The binder covers a largely hydrophobic surface where helices lie beside the edge of a β-sheet in its target, a bacterial NIPSNAP domain-containing protein.

Target sequence: MVYLQASIKLRPGTLPQFVSLLNQLTPLVGKHGWKLLGSYASAIGRLNTVVDLWELPDPNALQAALSDPEMQKFAPQINEVIEDETLALLMKLPIG

Starting minibinder, 84 residues: SLPQKLLALLLRAPPSRRAFKWFLSFARYSRGISRELKRRGREQYRRFRERAAAEGEPLSEEEREAYERKLAEVLALPDVEDEQ

Predicted starting complex, target first:
């Protein structure tokens, strides 16, 4: 298991559209083994920021999602909502 | 190395706006990138641009400038030996 953190900068005023988009995308990426662990909007701090945490079976799941034509059809909606994104691939620490 | 392996995986995807954005997102925080991965990154950007134009959605001047700036930052990273 590996973990994907997506730090997302939304275009101003698009948080409701982002939530709707995420609800549609989650089952699509679920076909490739992605599991949404949480999606968190900034309450205090940088405006228009969301952090998503995903669980993936392995890094190949990233390439699988990128190669899915169904995901590619969402590109216009994604571009209208998301200004920028920064990804990090994380490993779970072996804590108690 | 795992960073080079991850970048290589991302570059195997069909050229798309998201595939290139993900490549840039991971690459910009690397300490260095192999010359082969830099070459493949430039190629994927060219193919992405061409595909977007062919699909009737060419990059705007603003988008093109932003992508090329980020790509230049990645290409300026130190060269490392390909571990793959």
């Amino acid at each position: 298991m590996v973990y994907l953190q997506a730090s997302i900068k939304l275009r101003p005023g698009t948080l409701p559209q982002f939530v709707s988009l995420l609800n549609q995308l989650t089952p699509l990426v679920g076909k490739h083994g992605w599991k949404l662990l949480g999606s968190y909007a900034s309450a205090i701090g940088r405006l228009n920021t969301v952090v998503d945490l995903w669980e993936l079976p392995d890094p190949n799941a990233l390439q699988a999602a990128l190669s899915d034509p169904e995901m590619q059809k969402f590109a216009p909606q994604i571009n209208e909502v998301i200004e920028d994104e920064t990804l990090a691939l994380l490993m779970k620490l072996p804590i108690g | 190395s795992l960073p080079q392996k991850l970048l290589a995986l991302l570059l195997r995807a069909p050229p798309s706006r998201r595939a290139f954005k993900w490549f840039l997102s991971f690459a910009r925080y690397s300490r260095g990138i192999s010359r082969e991965l830099k070459r493949r990154g430039r190629e994927q950007y060219r193919r992405f641009r061409e595909r977007a134009a062919a699909e009737g959605e060419p990059l705007s001047e603003e988008e093109r400038e932003a992508y090329e700036r980020k790509l230049a930052e990645v290409l300026a990273l130190p060269d490392v030996e390909d571990e793959q």

All structures and binding effects here are predictions, not measurements, and may be mistaken.

At the start, the binder's first helix reaches the target's Pro59 and Leu89, and the following loop rests on target Leu66 and Ser67. Its second helix lies between the target's helices and the strand running from Glu85 to Leu89. Each design is made from the best design so far and compared with it.

Arg12His + Arg17Tyr replaces an arginine in each of these binder helices, one grazing target Gln63 and the other target Asn79. The pair is predicted to be damaging, and the starting design stays. No reliable bound arrangement emerges, so contacts cannot explain the result.

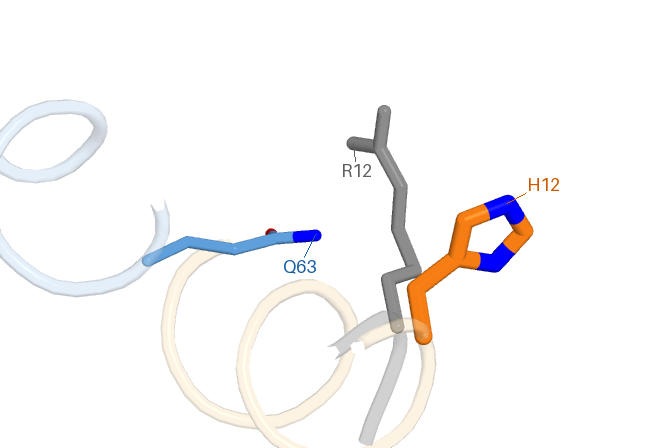
Arg12His near target Gln63, with the old side chain gray, the new one orange and target residues blue. Only one of the repeated predictions is pictured each time, with dashes for its possible hydrogen bonds; the text counts only contacts that most of the models share.

Leu6Val shortens a first-helix side chain that rests against target Leu89. This design is a better predicted binder and is carried forward. Val6 meets target Pro59 instead, while binder Phe26 gains target Leu62 and binder Tyr29 leaves target Thr86. The smaller hydrophobic group may let the helices settle differently.

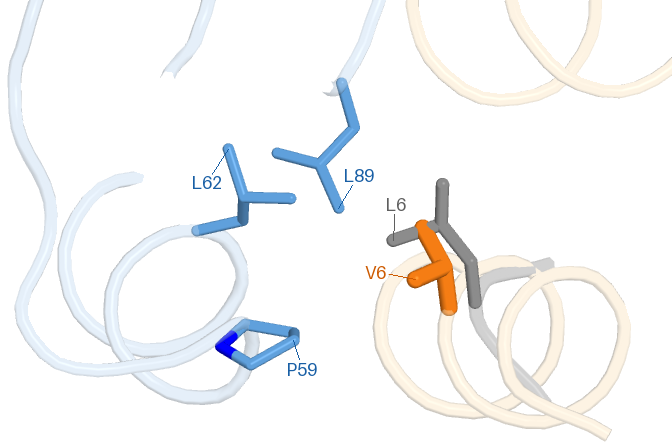
Leu6Val with target Pro59, Leu62 and Leu89.

In Arg12Lys + Arg18Lys, the first arginine only brushes target Gln63. The other, in the second helix, lies against target Leu66 and Ile78 and forms a salt bridge with target Glu85. The change is expected to hurt. The binder can no longer be placed with confidence. Lysine keeps the charge, so arginine's reach or flat, hydrogen-bonding tip may matter at one or both positions.

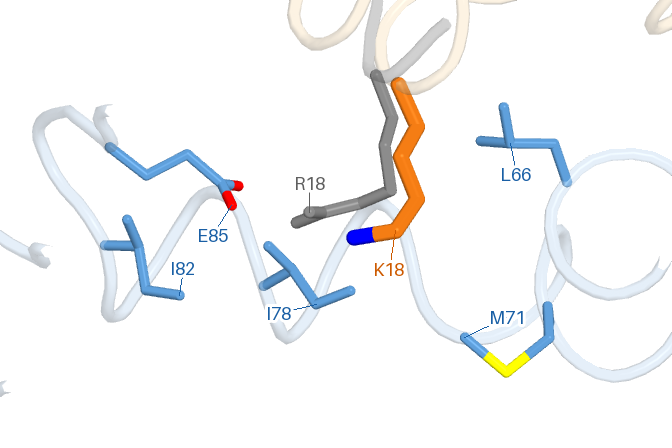
Arg18Lys with target Leu66, Ile78 and Glu85.

Arg12Ala + Ser16Thr trims the arginine near target Gln63 and replaces a loop serine that has no lasting target contact. The combination is predicted to improve binding, and both replacements are kept. Ala12 still only skims Gln63, but Thr16 meets target Gln72, and binder Tyr29 regains target Thr86. Threonine's extra methyl group may add packing, and alanine suits a helix, but their contributions cannot be separated.

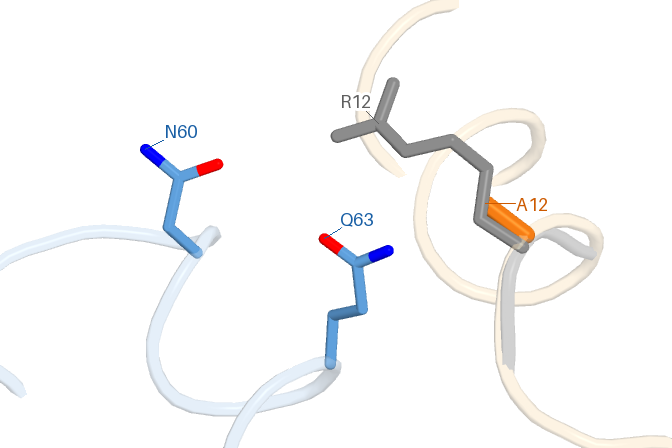
Arg12Ala beside target Asn60 and Gln63.

Pro14Ala + Trp22Val alters the loop proline on target Ser67 and a second-helix tryptophan that contacts target Trp34, Leu66 and Leu87 and hydrogen-bonds to Glu85. The result is a far poorer predicted binder. The Ala14 backbone bonds to Ser67, but Val22 reaches only Leu87. Binder Ala13 and Ala19 leave Leu66, and binder Ser25 loses its hydrogen bond to the Leu87 backbone. Despite some new first-helix contacts, valine probably leaves too much of the ring's space empty, though losing the proline may also cost something.

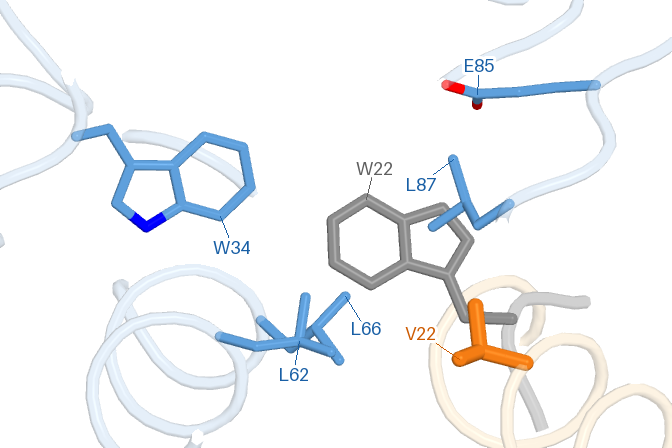
Trp22Val among target Trp34, Leu66, Glu85 and Leu87.

Pro14Met changes only the proline resting on target Ser67. It is predicted to be severely damaging. Met14 hardly reaches that serine, and binder Phe26 loses target Leu62. Proline restricts the backbone, so it may hold the loop in a shape that flexible methionine does not maintain.

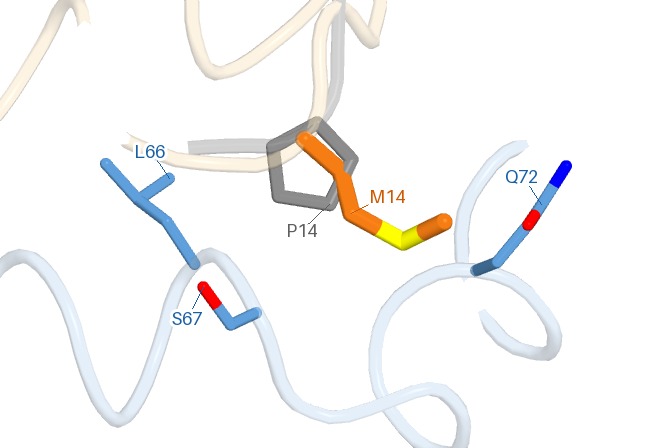
Pro14Met near target Leu66, Ser67 and Gln72.

Gln4Glu + Trp22Asn replaces a first-helix glutamine with no steady target partner, along with the tryptophan touching target Trp34, Leu66, Glu85 and Leu87. This is expected to hurt greatly. The modelled complex is too uncertain to read. A small polar amide is plausibly a poor substitute for a broad aromatic ring, although the added charge could contribute.

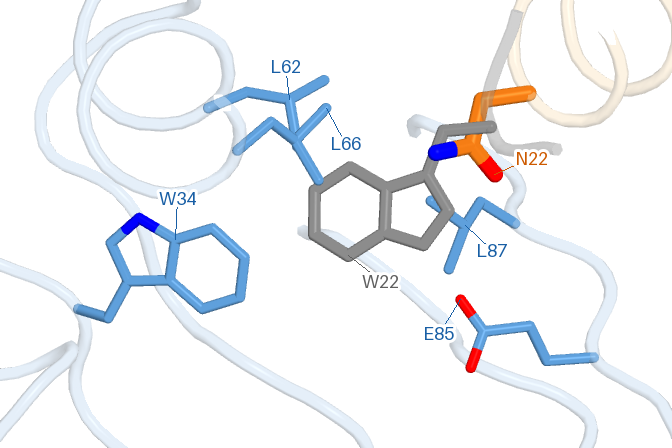
Trp22Asn among target Trp34, Leu66, Glu85 and Leu87.

Phe26Leu + Tyr29Gln removes two rings from the second helix. Phe26 contacts target Leu4, Leu62, Leu87, Ala88 and Leu89, and Tyr29 leans on target Thr86. The pair is predicted to be advantageous and gives the new best design so far. Leu26 keeps Leu87 and Ala88, Gln29 hydrogen-bonds to the Leu87 backbone, and binder Leu2 and Val6 settle on Leu89. An amide suits the free backbone groups of a strand edge, and leucine may make room for the first helix; either could account for the gain.

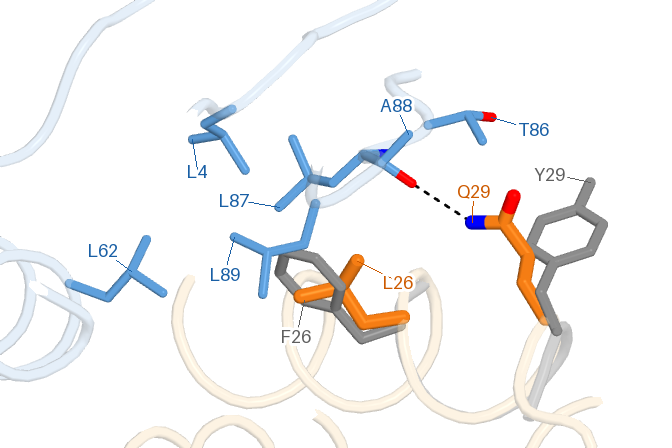
Phe26Leu + Tyr29Gln with target Leu4, Leu62 and Thr86 through Leu89.

Pro14Ser + Gln29Leu exchanges the proline on target Ser67 and the glutamine bonded to target Leu87. Together they are predicted to impair binding. Ser14 hydrogen-bonds to target Gln72 and, through its backbone, to Ser67, while nearby binder residues gain target Gln63. Leu29 loses the hydrogen bond and only grazes the strand. The new contacts apparently do not repay a looser loop, the lost strand bond, or both.

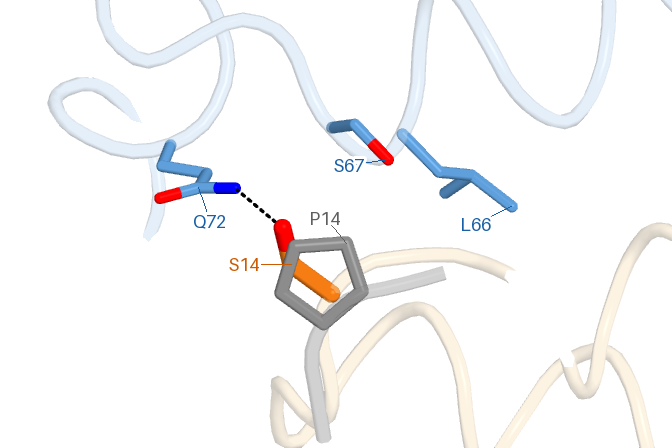
Pro14Ser near target Leu66, Ser67 and Gln72.

Leu9Tyr puts a ring where a first-helix leucine lies against target Pro59, Asn60 and Gln63. The design is a poorer predicted binder. Tyr9 touches the same residues, while binder Leu10 gains target Leu62 and binder Leu2 leaves target Leu89. The extra bulk may shift the helix unfavorably.

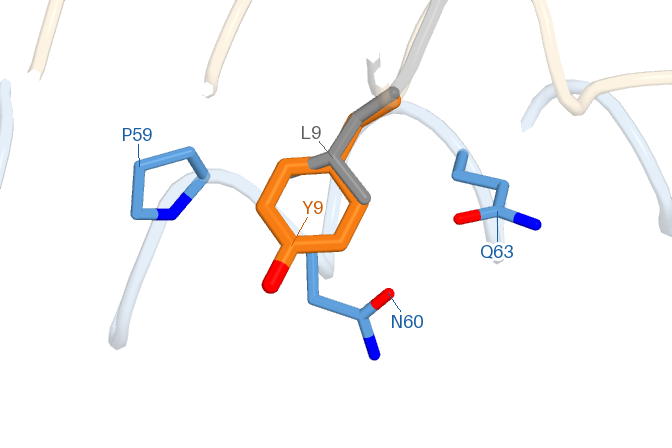
Leu9Tyr against target Pro59, Asn60 and Gln63.

Leu2Asp introduces a charge near the binder's amino terminus, where leucine touches target Leu89 and Met91. It is predicted to be tolerated, with little change, and is not carried forward. Asp2 has no stable target contact, and binder Leu10 picks up target Leu62. This suggests that the leucine's peripheral packing is dispensable.

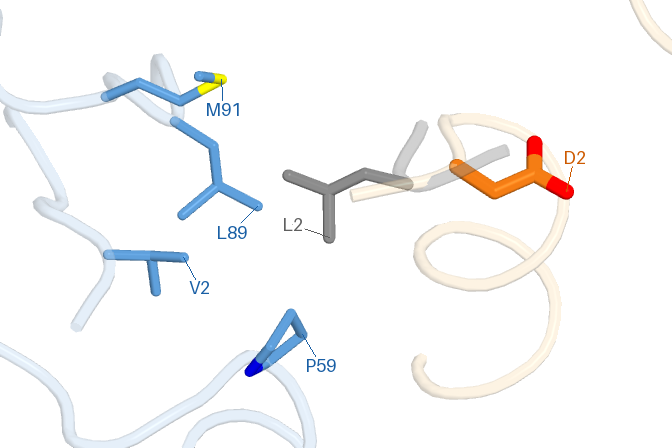
Leu2Asp with target Val2, Pro59, Leu89 and Met91.

Leu9Phe + Gln29Arg enlarges both the leucine on target Pro59, Asn60 and Gln63 and the glutamine bonded to target Leu87. These replacements are expected to hurt. Phe9 keeps the same partners, and Arg29 retains the backbone bond while adding target Thr86, but binder Thr16 and Arg51 lose target Gln72. As with tyrosine, bulk at binder position 9 may be responsible, though the arginine cannot be excluded.

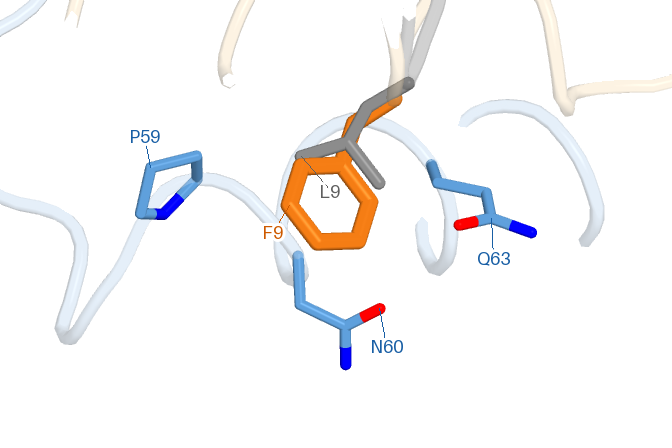
Leu9Phe against target Pro59, Asn60 and Gln63.

Leu9Ala + Ala19Asn shrinks that same leucine and replaces a second-helix alanine sitting on target Leu66. The pair is expected to help, and both join the best design so far. Ala9 touches just target Pro59, which binder Leu2 and Lys5 now reach too. Asn19 stays against Leu66 and hydrogen-bonds to its backbone. Closer seating of the first helix, the new bond, or both may outweigh the losses, which include binder Thr16 on target Gln72 and binder Arg18 on Leu66.

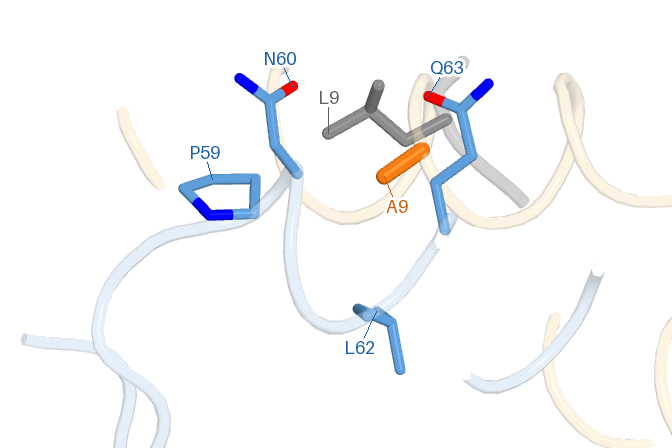
Leu9Ala with target Pro59, Asn60, Leu62 and Gln63.

Ala13Glu + Thr16Leu alters the loop, where alanine contacts target Leu66 and threonine now only brushes target Gln72. The change is predicted to be damaging. Leu16 lies against Gln72, while Glu13 trades the Leu66 contact for a backbone hydrogen bond to target Ser67, and binder Trp22 loses target Leu4. A carboxylate may be ill suited to the alanine's hydrophobic surroundings, but neither replacement is tested alone.

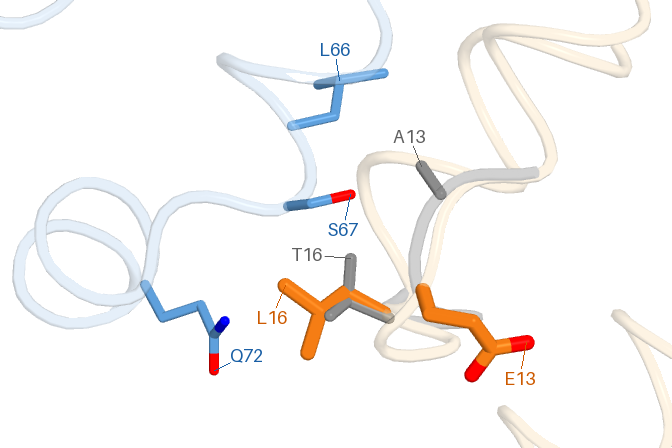
Ala13Glu + Thr16Leu near target Leu66, Ser67 and Gln72.

Trp22Asp replaces the ring that now contacts target Leu4, Trp34, Leu62, Leu66 and Leu87 and hydrogen-bonds to Glu85. It is predicted to impair binding. Asp22 keeps only the Leu87 packing and brings its negative charge close to Glu85. Binder Arg18 leaves target Ile78, and binder Ser25 loses its strand bond. Lost packing and repulsion probably outweigh a new salt bridge between binder Lys21 and target Asp84.

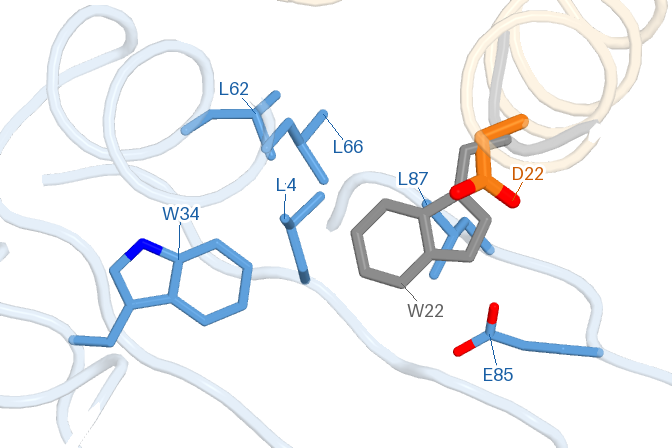
Trp22Asp among target Leu4, Trp34, Leu62, Leu66, Glu85 and Leu87.

Val6Leu + Leu26Phe restores two starting residues. The valine touches target Val2, Pro59 and Leu89, and the leucine touches target Leu87 and Ala88. A poorer predicted binder results. Both positions keep their partners and Phe26 adds Leu89, yet binder Trp22 loses target Leu4. The larger side chains may keep the tryptophan from sitting as deeply.

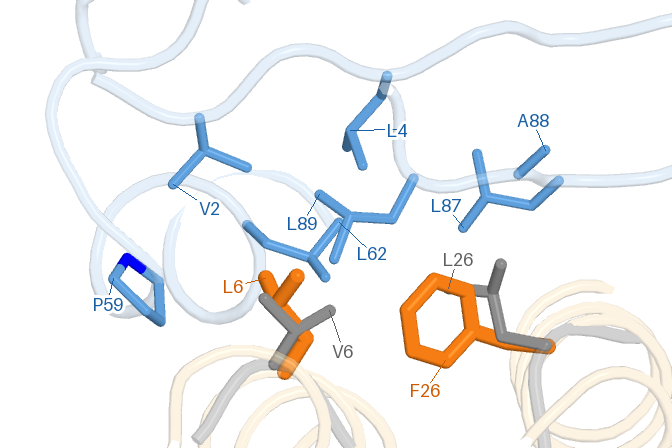
Val6Leu + Leu26Phe with target Val2, Leu4, Pro59 and Leu87 through Leu89.

Leu26Trp places a double ring where leucine meets target Leu87 and Ala88. This is predicted to impair binding severely. Trp26 adds target Leu4 and Leu62 and a hydrogen bond to the Leu87 backbone. However, binder Trp22 loses target Leu4 and Trp34, and binder Val6 loses target Val2. The two tryptophans seem to compete for space, so one gains contacts at the other's expense.

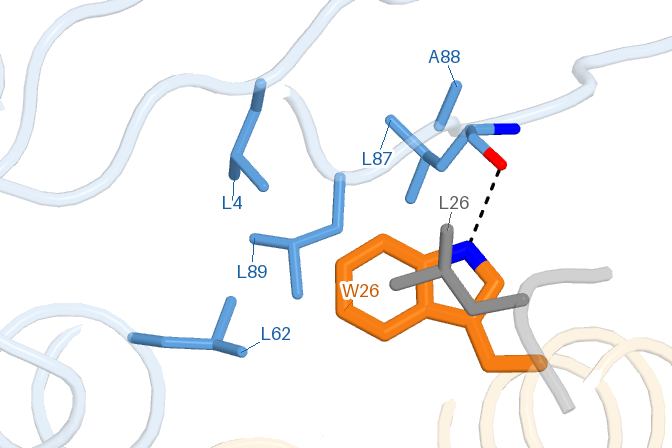
Leu26Trp with target Leu4, Leu62 and Leu87 through Leu89.

Asn19Phe + Leu26Tyr replaces the asparagine bonded to target Leu66 and the leucine on target Leu87 and Ala88. The pair is expected to hurt badly. No dependable placement of the binder is found. Phenylalanine cannot make the amide's hydrogen bond, and either ring could crowd the interface, but these remain guesses.

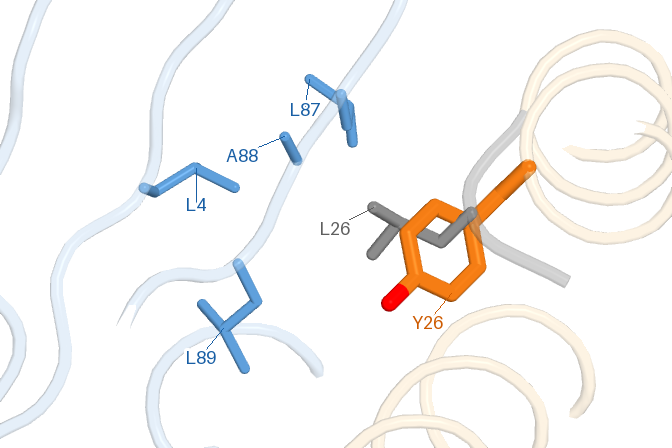
Leu26Tyr with target Leu4, Leu87, Ala88 and Leu89.

The best design overall carries Leu6Val + Leu9Ala + Arg12Ala + Ser16Thr + Ala19Asn + Phe26Leu + Tyr29Gln. It is a far better predicted binder than the start, and its interface is modelled with confidence.

Its sequence: SLPQKVLAALLAAPPTRRNFKWFLSLARQSRGISRELKRRGREQYRRFRERAAAEGEPLSEEEREAYERKLAEVLALPDVEDEQ

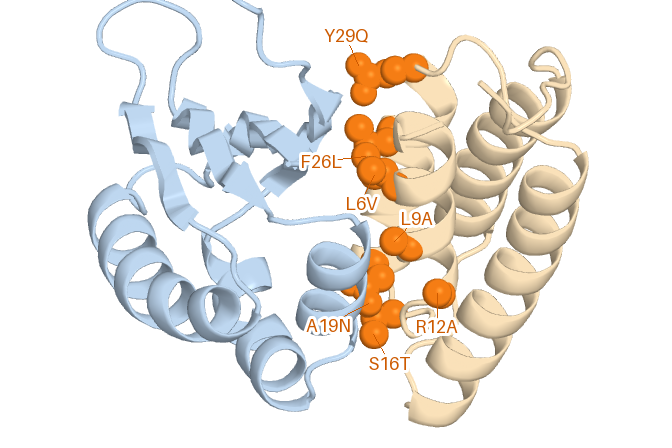
The whole final complex, with the target pale blue, the binder pale orange and side chains that differ from the start as orange spheres.

The predictions favor a binder built around Trp22, whose ring lies among target Leu4, Trp34, Leu62, Leu66 and Leu87 and hydrogen-bonds to Glu85. Around it they favor well-placed polar groups: binder Arg18 pairs with target Glu85, binder Asn19 bonds to the target's Leu66 backbone, and binder Ser25 and Gln29 bond to its Leu87 backbone. Modest nonpolar side chains complete the fit, with binder Val6 and Ala9 by target Pro59, binder Leu26 on the strand, and binder Ala13 and Pro14 in the loop. Binder position 2 appears more forgiving.

The predictions argue against shrinking the binder's Trp22, putting an acid beside target Glu85, giving up the loop proline, or placing aromatic rings at binder positions 9 and 26, even when those rings touch more of the target.